# Side-chain changes in a nanobody designed against a glyoxalase

The target was a glyoxalase from Actinomycetota, or possibly one domain of that protein. Its binding site was largely helical, with charged side chains beside a hydrophobic patch and some adjoining loop and strand.

Target sequence: MASPLAVVFDCHEPRRLAAFWRELVGGGIEPATEGDDWVGLRDVPVFGHLGFQKVPEGKAVKNRVHVDLDVADIAIAVDSSRALGASVVGDVVEEPTNWFQVMRDPEGNEFCFILRKSRLVL

Starting nanobody (VHH) sequence: QLQLVETGGGLVKPGGSLRLSCVVSGFTVDDYAMAWVRQAPGKELEWVSTIHELLDVIYYEDSVRGRFTISTDNAKNTLYLQMSSLKPEDTAVYYCARRTGSVLSAGGYRDPWGQGTQVTVSS

Predicted structure:
């Protein structure tokens, strides 16, 4: 039986990308022990451990796995994350139970801000 | 294990200058959003400035913009606040802090904090 250990991002700049994600999801940056090829982010709420692994290849196509982040206000989340190096993809989309906004992190990985309609108590 | 130590406060006349230092151990200062906050006697904590060196982020509260400069020294793992054109209303205990949790939540700069350094601006 296997147990979840980490979610790992392949990237060009592990320290920078780990710093970005830490400011969004919390946790602590592990000290680099093997140069800049790996950075760990521990004690992340929900996810536990995120890893950032240096790879030579760039992103060529849309990712088929992405992170969803629950937020109270999409506009504020967009502004805060853009100040850290994120970018917006398309418009806010409405679904039956939520709204979502597709974003890209500084290395182009897609993720979403999700505003659940149940949060608004209407 | 985590430790922040503020120094460099003191008594200074209006218009004077001071440089505050925050020596950090237990984490790398450049990897996190770091801040200076202050508390005047009988007042609530007031955010002063934030830096995230690795992400190239610097912000200032409006009343200190142009007078205070936040910076880091990677080699010494130290956060600085260079204060100039000091005013009596800058009198406070100054703390350095690391951002706790997500920028997307209301958490802010609670952990870890140092013991603070007193800045007094008076004639």
């Amino acid at each position: 039986m296997a147990s979840p250990l980490a979610v790992v991002f392949d990237c060009h700049e592990p320290r920078r990308l780990a710093a970005f994600w830490r400011e969004l999801v919390g946790g602590g940056i592990e000290p680099a022990t093997e140069g800049d090829d790996w950075v760990g982010l521990r004690d992340v709420p929900v996810f536990g451990h995120l890893g950032f692994q240096k790879v030579p290849e760039g992103k060529a196509v849309k990712n088929r796995v992405h992170v969803d982040l629950d937020v109270a206000d999409i506009a504020i989340a967009v502004d805060s994350s853009r100040a850290l190096g994120a970018s917006v993809v398309g418009d806010v989309v409405e679904e039956p139970t939520n709204w979502f906004q597709v974003m890209r992190d500084p290395e182009g990985n897609e993720f979403c801000f999700i505003l659940r309609k149940s949060r608004l108590v209407l | 294990q985590l430790q922040l130590v503020e120094t460099g406060g003191g008594l200074v006349k209006p218009g004077g200058s001071l440089r505050l230092s925050c020596v950090v151990s237990g984490f790398t200062v450049d990897d996190y959003a770091m801040a200076w906050v202050r508390q005047a006697p009988g007042k609530e904590l007031e955010w002063v400035s934030t830096i995230h060196e690795l992400l190239d982020v610097i912000y200032y509260e409006d009343s200190v913009r142009g007078r205070f400069t936040i910076s880091t020294d990677n080699a010494k793992n130290t956060l600085y606040l260079q204060m100039s054109s000091l005013k009596p209303e800058d009198t406070a205990v100054y703390y350095c802090a690391r951002r706790t949790g997500s920028v997307l939540s209301a958490g802010g700069y609670r952990d870890p904090w140092g013991q603070g350094t007193q800045v007094t601006v008076s004639s």

Residues are numbered sequentially along each chain, not by an antibody scheme. All structures and effects described here came from computation, and none was measured experimentally.

The charged part of the site comprised target Arg15, Arg16, Arg22 and Glu23, and the hydrophobic part included target Ala19, Phe20, Leu24 and Leu84. The nanobody reached the site with its three binding loops, CDR1, CDR2 and CDR3. Each mutant was made from, and compared with, the best design up to that point, called the parent.

1. Changing binder Tyr32 to Phe and Leu55 to Val was predicted to be strongly deleterious. In the parent, Tyr32 of CDR1 lay against target Arg22 and Ile29 and hydrogen-bonded to the Ile29 backbone, while Leu55 of CDR2 nestled among target Arg16, Ala19, Phe20 and Leu84. Phe lacks the hydroxyl and Val has a shorter reach, so either could have been responsible. The mutant had no reliable modelled placement, which left its contacts unknown.

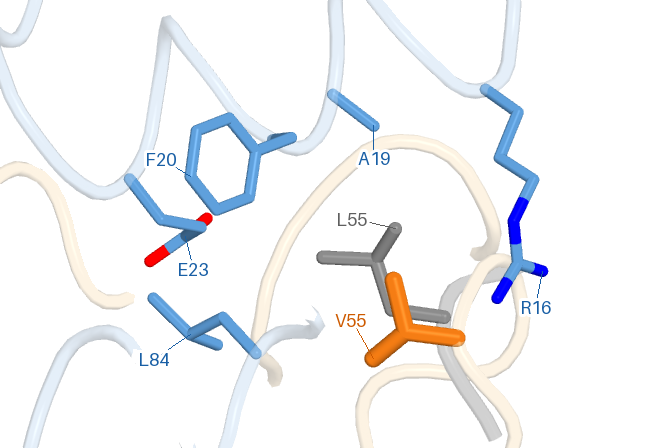
Binder Leu55 to Val, overlaid on the parent's pose, with the old side chain gray, the new one orange, and target Arg16, Ala19, Phe20 and Leu84 blue. Only one of the repeated predictions is pictured each time, with dashes for its possible hydrogen bonds; some don't hold up in repeat predictions, and the text doesn't count them.

2. Binder Tyr32 to His, together with Gly101 to Ser, was also predicted to be strongly deleterious. His is shorter than Tyr and may not have reached the backbone of target Ile29. Gly101, in CDR3, had only grazed target Arg22, Glu23 and Gly26, but adding a side chain could have crowded them or restricted the loop. There was no dependable structure against which to check either idea.

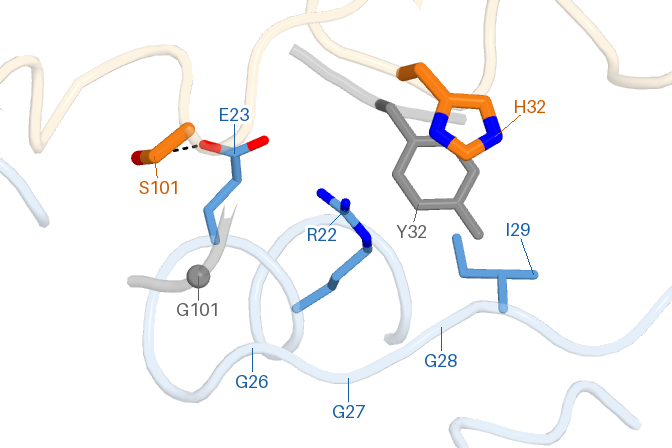
Binder Tyr32 to His and Gly101 to Ser, near target Arg22, Glu23, Gly26 and Ile29.

3. For binder Ala33 to Asp with Leu104 to Glu, the predicted effect was severely deleterious. The backbone of Ala33 in CDR1 had hydrogen-bonded to target Glu23, and Leu104 in CDR3 had rested on target Leu24, Ala77 and Phe113. The mutant could not be placed with confidence. In the parent's arrangement, it would have put one carboxylate near another and a further one among nonpolar groups, where a charge loses water and gains little in return.

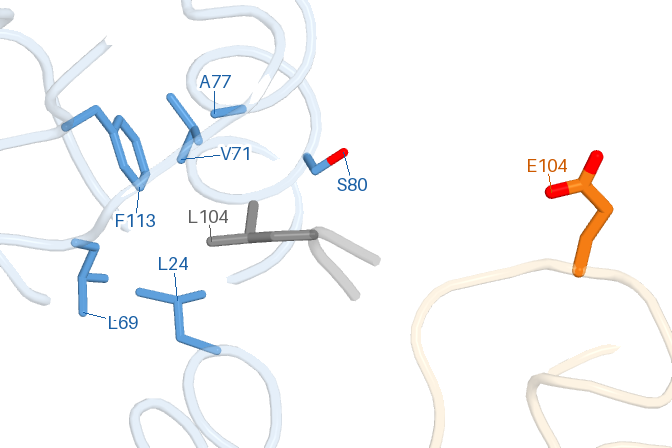
Binder Leu104 to Glu, overlaid on the parent's pose, with target Leu24, Ala77 and Phe113.

4. The mutant carrying binder Tyr32 to Ile and Gly101 to Glu was predicted to be deleterious, though less so than the earlier ones. Ile offers neither a flat ring for target Arg22 nor a hydroxyl for the Ile29 backbone. Glu101 might have been attracted to target Arg22 or repelled by Glu23, but the geometry was too uncertain to explain the milder loss.

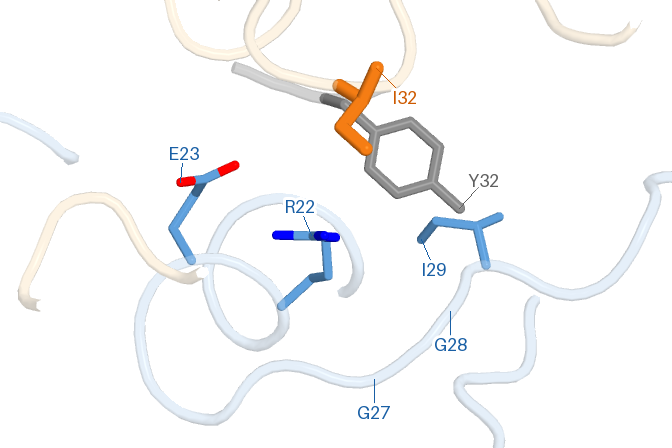
Binder Tyr32 to Ile, beside target Arg22 and Ile29.

5. Binder Leu55 to Phe, paired with Asp111 to Gly, was predicted to be strongly deleterious and gave no trustworthy complex. Phe is hydrophobic like Leu, but its rigid ring may have fitted poorly against target Ala19 and Phe20. Asp111 in CDR3 had made no lasting contact with the target, although a flexible Gly there could have loosened the base of the loop.

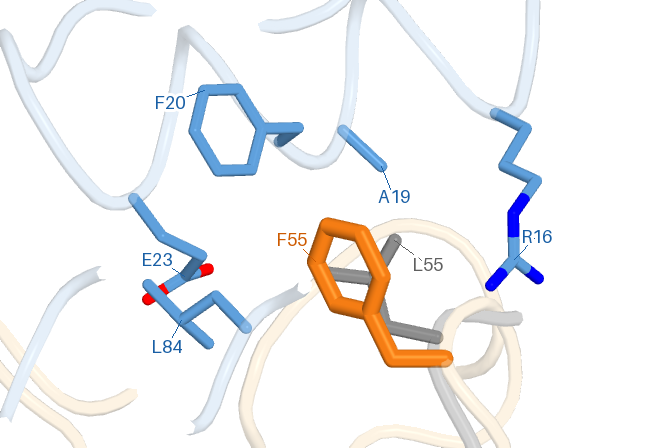
Binder Leu55 to Phe, overlaid on the parent's pose, with target Arg16, Ala19, Phe20 and Leu84.

6. Changing binder Tyr32 to Ala and Arg99 to His had a large deleterious effect in the prediction. Arg99 in CDR3 had formed a salt bridge with target Glu23 and, through its backbone, a hydrogen bond to target Arg22. His is shorter and mostly uncharged, so it probably could not sustain the bridge, and Ala removed the ring that had covered target Ile29. The new contacts could not be established.

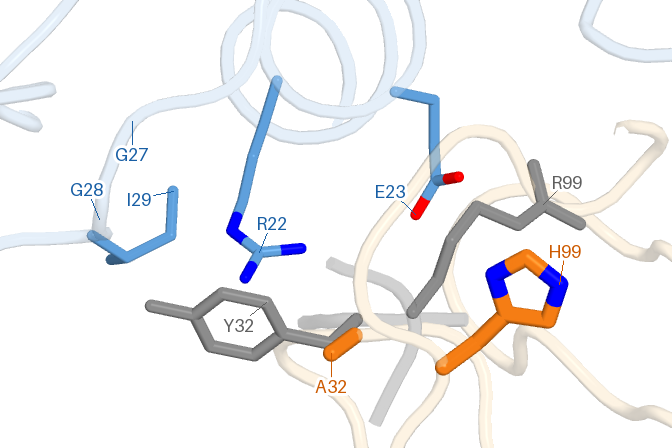
Binder Tyr32 to Ala and Arg99 to His, near target Arg22, Glu23 and Ile29.

7. Binder Asp31 to Tyr with Tyr32 to Gln was predicted to be strongly deleterious. Asp31 in CDR1 had paired its charge with target Arg15 and leaned on target Ile29. Tyr cannot form that salt bridge, and Gln at position 32 can hydrogen-bond but lacks a broad, rigid face. No convincing pose emerged, and the two possible costs could not be separated.

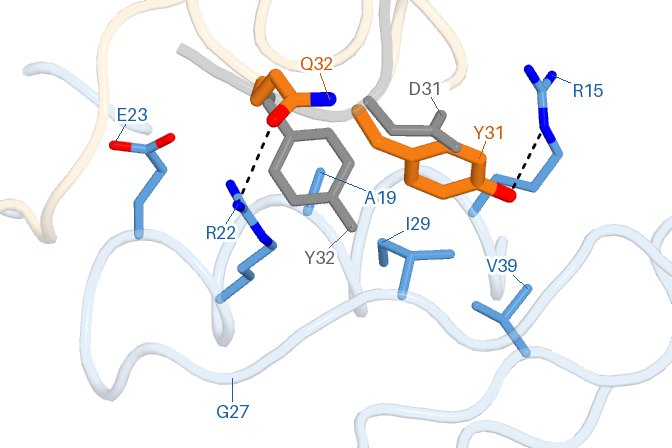
Binder Asp31 to Tyr and Tyr32 to Gln, with target Arg15, Arg22 and Ile29.

8. With binder His52 to Asn and Thr100 to Glu, the prediction was again severely deleterious. His52 in CDR2 had sat against target Glu23, whereas Thr100 in CDR3 had merely brushed target Arg22. The smaller Asn may have left a gap, and any attraction between Glu100 and that arginine did not rescue the mutant, whose placement was uncertain. The starting design remained the parent.

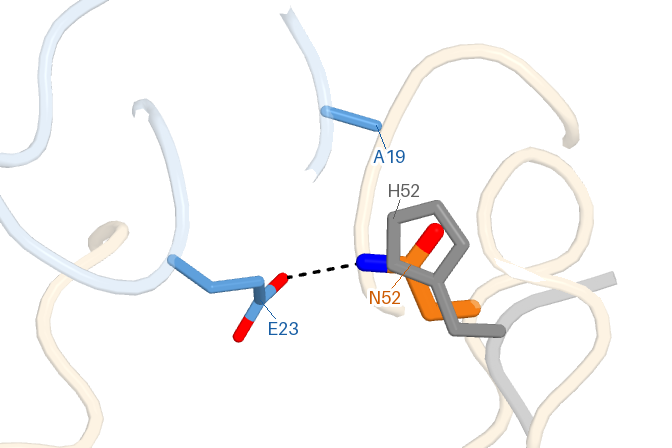
Binder His52 to Asn, beside target Ala19 and Glu23.

9. Changing binder Val57 to Ile and Gly108 to Phe was predicted to be beneficial. Ile57 in CDR2 lay on target Leu84, as Val had, and its extra carbon may have improved the hydrophobic fit. Position 108 in CDR3 had no persistent target contact before or after, but binder Val103 gained packing against target Leu24, perhaps through a shift in the loop. Neither change could be credited alone, and both passed into the new parent.

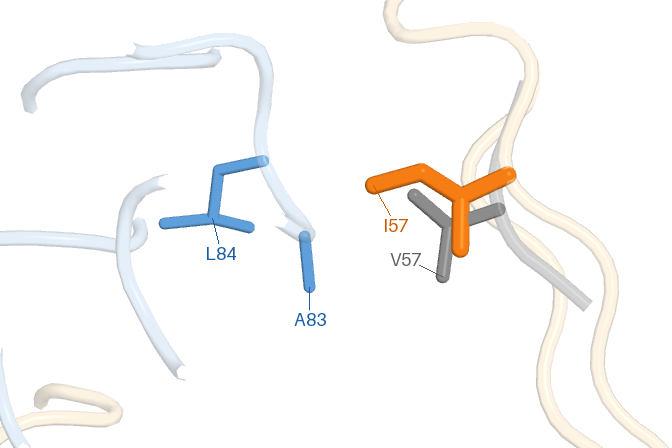
Binder Val57 to Ile, next to target Ala83 and Leu84.

10. Binder Tyr32 to Ile, this time with Thr100 to Asp, was predicted to be strongly deleterious. Ile again removed the ring and hydroxyl that had engaged target Arg22 and Ile29, while Asp replaced a residue that only skimmed Arg22. The tyrosine had more to lose and seemed the likelier cause, although the mutant gave no reliable structure.

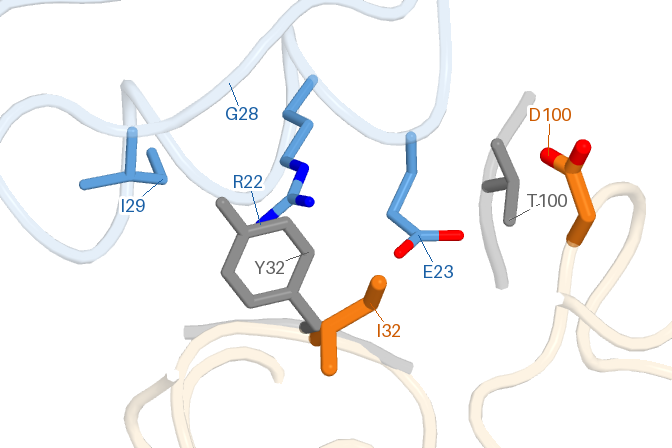
Binder Tyr32 to Ile and Thr100 to Asp, near target Arg22, Glu23 and Ile29.

11. Combining binder Leu55 to Phe with Thr100 to Gly was predicted to be severely deleterious, leaving the pose unresolved. In this parent, Leu55 rested on target Ala19 and Phe20. Phe55 had now fared badly alongside two different changes, which suggested limited room on that helix. Gly100, at the edge of target Arg22, could also have made CDR3 too flexible.

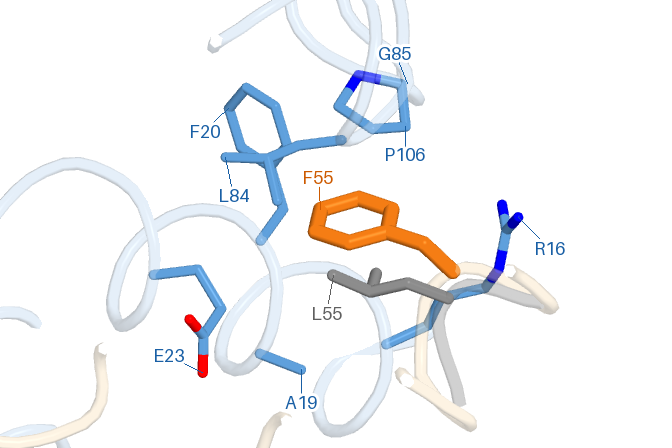
Binder Leu55 to Phe, overlaid on the parent's pose, with target Ala19, Phe20 and Leu84.

12. For binder Leu55 to Val and Ile57 to Thr, the predicted effect was strongly deleterious. Both changes reduced the hydrophobic surface of CDR2: Val offered less to target Ala19 and Phe20, and Thr brought a hydroxyl to the position facing target Leu84. Poorer packing was a plausible reason, but the mutant's contacts could not be assigned.

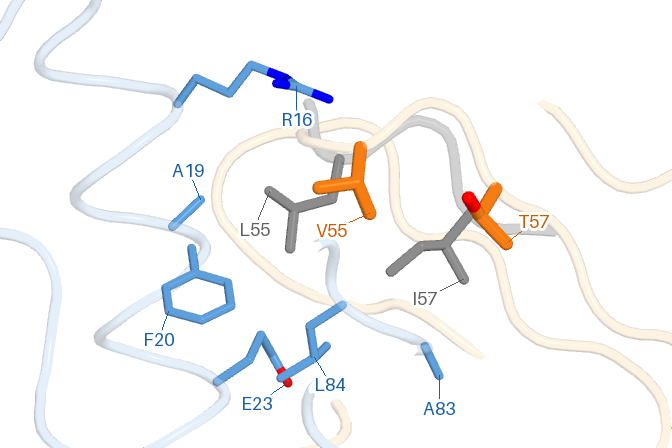
Binder Leu55 to Val and Ile57 to Thr, overlaid on the parent's pose, with target Ala19, Phe20 and Leu84.

13. Binder His52 to Leu with Ser102 to Trp was predicted to be strongly deleterious. Ser102 in CDR3 had hydrogen-bonded to the backbone of target Leu24 and touched Val25, a close approach that bulky Trp probably could not make. Leu52 also offered a purely nonpolar group to charged target Glu23. Without a credible pose, both explanations remained inferences.

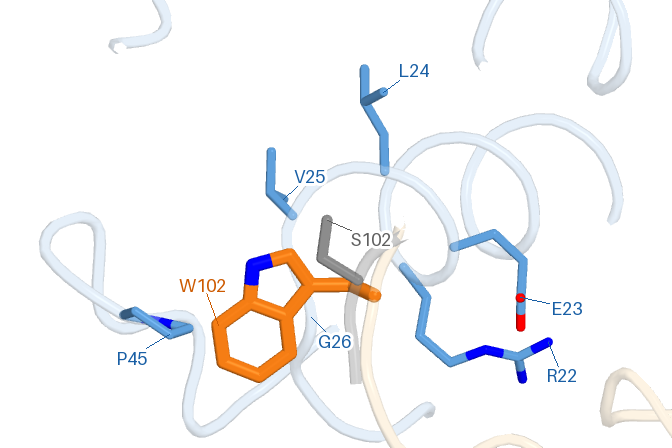
Binder Ser102 to Trp, near target Leu24, Val25 and Gly26.

14. Changing binder Tyr32 to Met and His52 to Leu was likewise predicted to be severely deleterious, with no well-defined complex. Each change exchanged a ring capable of hydrogen bonding for a nonpolar chain. The result suggested that hydrophobic bulk alone did not satisfy the surface around target Arg22, Glu23 and Ile29.

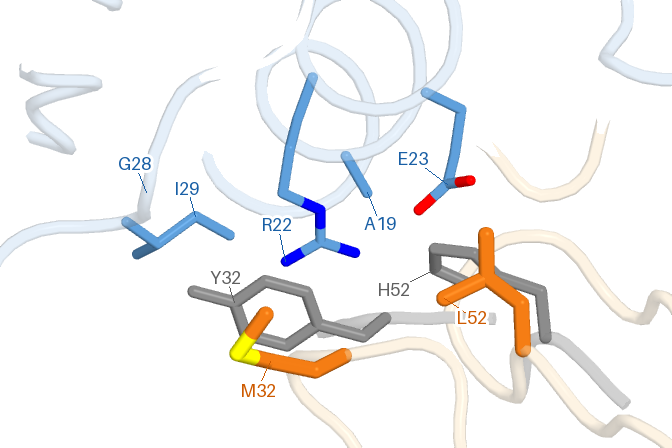
Binder Tyr32 to Met and His52 to Leu, with target Ala19, Arg22, Glu23 and Ile29.

15. Binder Thr100 to Asp, together with Ala106 to Gly, was predicted to be beneficial. Like Thr, Asp100 only brushed target Arg22, and position 106 in CDR3 made no stable target contact in either form, so the contacts did not explain the gain. Attraction to the arginine or an easier loop turn was possible. The result also pointed to Tyr32 to Ile as the main liability in mutant 10, which shared Asp100. Asp100 and Gly106 were carried forward.

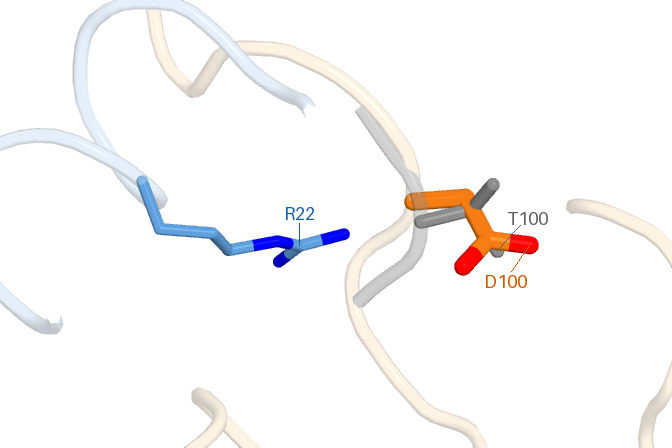
Binder Thr100 to Asp, beside target Arg22.

16. For binder Phe108 to Asn with Arg110 to Tyr, the predicted effect was beneficial. Neither CDR3 position held a lasting target contact before or after, yet the loop's other contacts shifted. The backbones of binder Asp100 and Gly101 gained hydrogen bonds to target Arg22, and binder Leu104 bonded to target Leu24, backbone to backbone. Binder Arg99 and Ser102 lost their hydrogen bonds to target Arg22 and Leu24, respectively, and binder Arg98 no longer held its positive charge close to target Arg22. The pair probably acted indirectly, by reshaping the loop and easing repulsion, and both changes were kept.

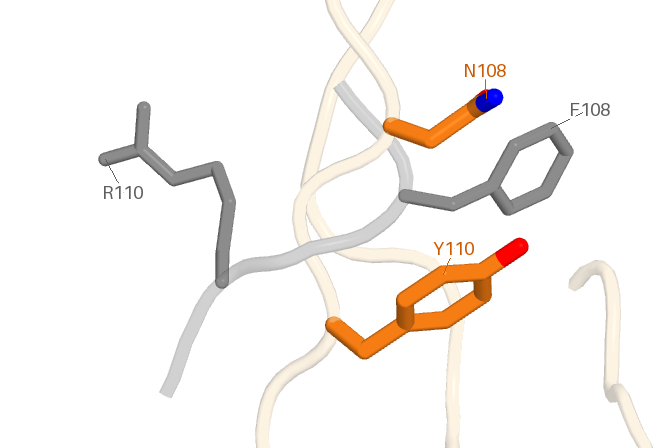
Binder Phe108 to Asn and Arg110 to Tyr, with no target residue near enough to be drawn.

Mutant 16 was the best design overall, predicted to be far better than the start and with a confidently modelled interface. Its net changes were Val57 to Ile, Thr100 to Asp, Ala106 to Gly, Gly108 to Asn and Arg110 to Tyr.

Final nanobody sequence: QLQLVETGGGLVKPGGSLRLSCVVSGFTVDDYAMAWVRQAPGKELEWVSTIHELLDIIYYEDSVRGRFTISTDNAKNTLYLQMSSLKPEDTAVYYCARRDGSVLSGGNYYDPWGQGTQVTVSS

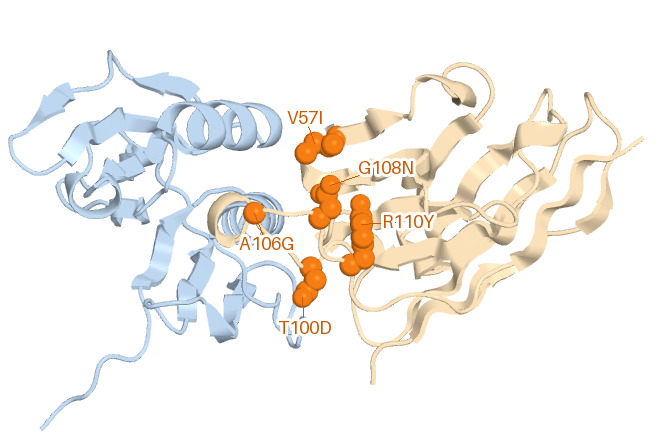
The whole final complex, with the target pale blue, the binder pale orange and the side chains that differ from the start as orange spheres.

On the charged part of this target, the predictions favored complementary charges and polar rings. Binder Asp31, Asp56 and Arg99 formed salt bridges with target Arg15, Arg16 and Glu23, respectively. Binder Tyr32 lay across target Arg22 and Ile29, and binder His52 met target Glu23. Every mutant lacking either ring fared worse, although each also carried a second change.

On the hydrophobic part, they favored aliphatic side chains of fitting size: binder Leu54 on target Ala19, Leu55 on Ala19 and Phe20, and Ile57 on Leu84. Binder Val103 packed against target Leu24 and Ser80, and binder Leu104 against target Val25 and Leu69. The favored CDR3 also hydrogen-bonded its backbone along target Arg22 to Leu24, with Asp at position 100, small residues at 101 and 102, and Gly106, Asn108 and Tyr110 outside the direct interface.

Within the limits of paired changes, the predictions argued against removing the binder's salt bridges or polar rings, shrinking or enlarging Leu55, adding bulk at 101 or 102, and placing acids at 33 or 104. They favored keeping those contacts intact while adjusting the residues around them.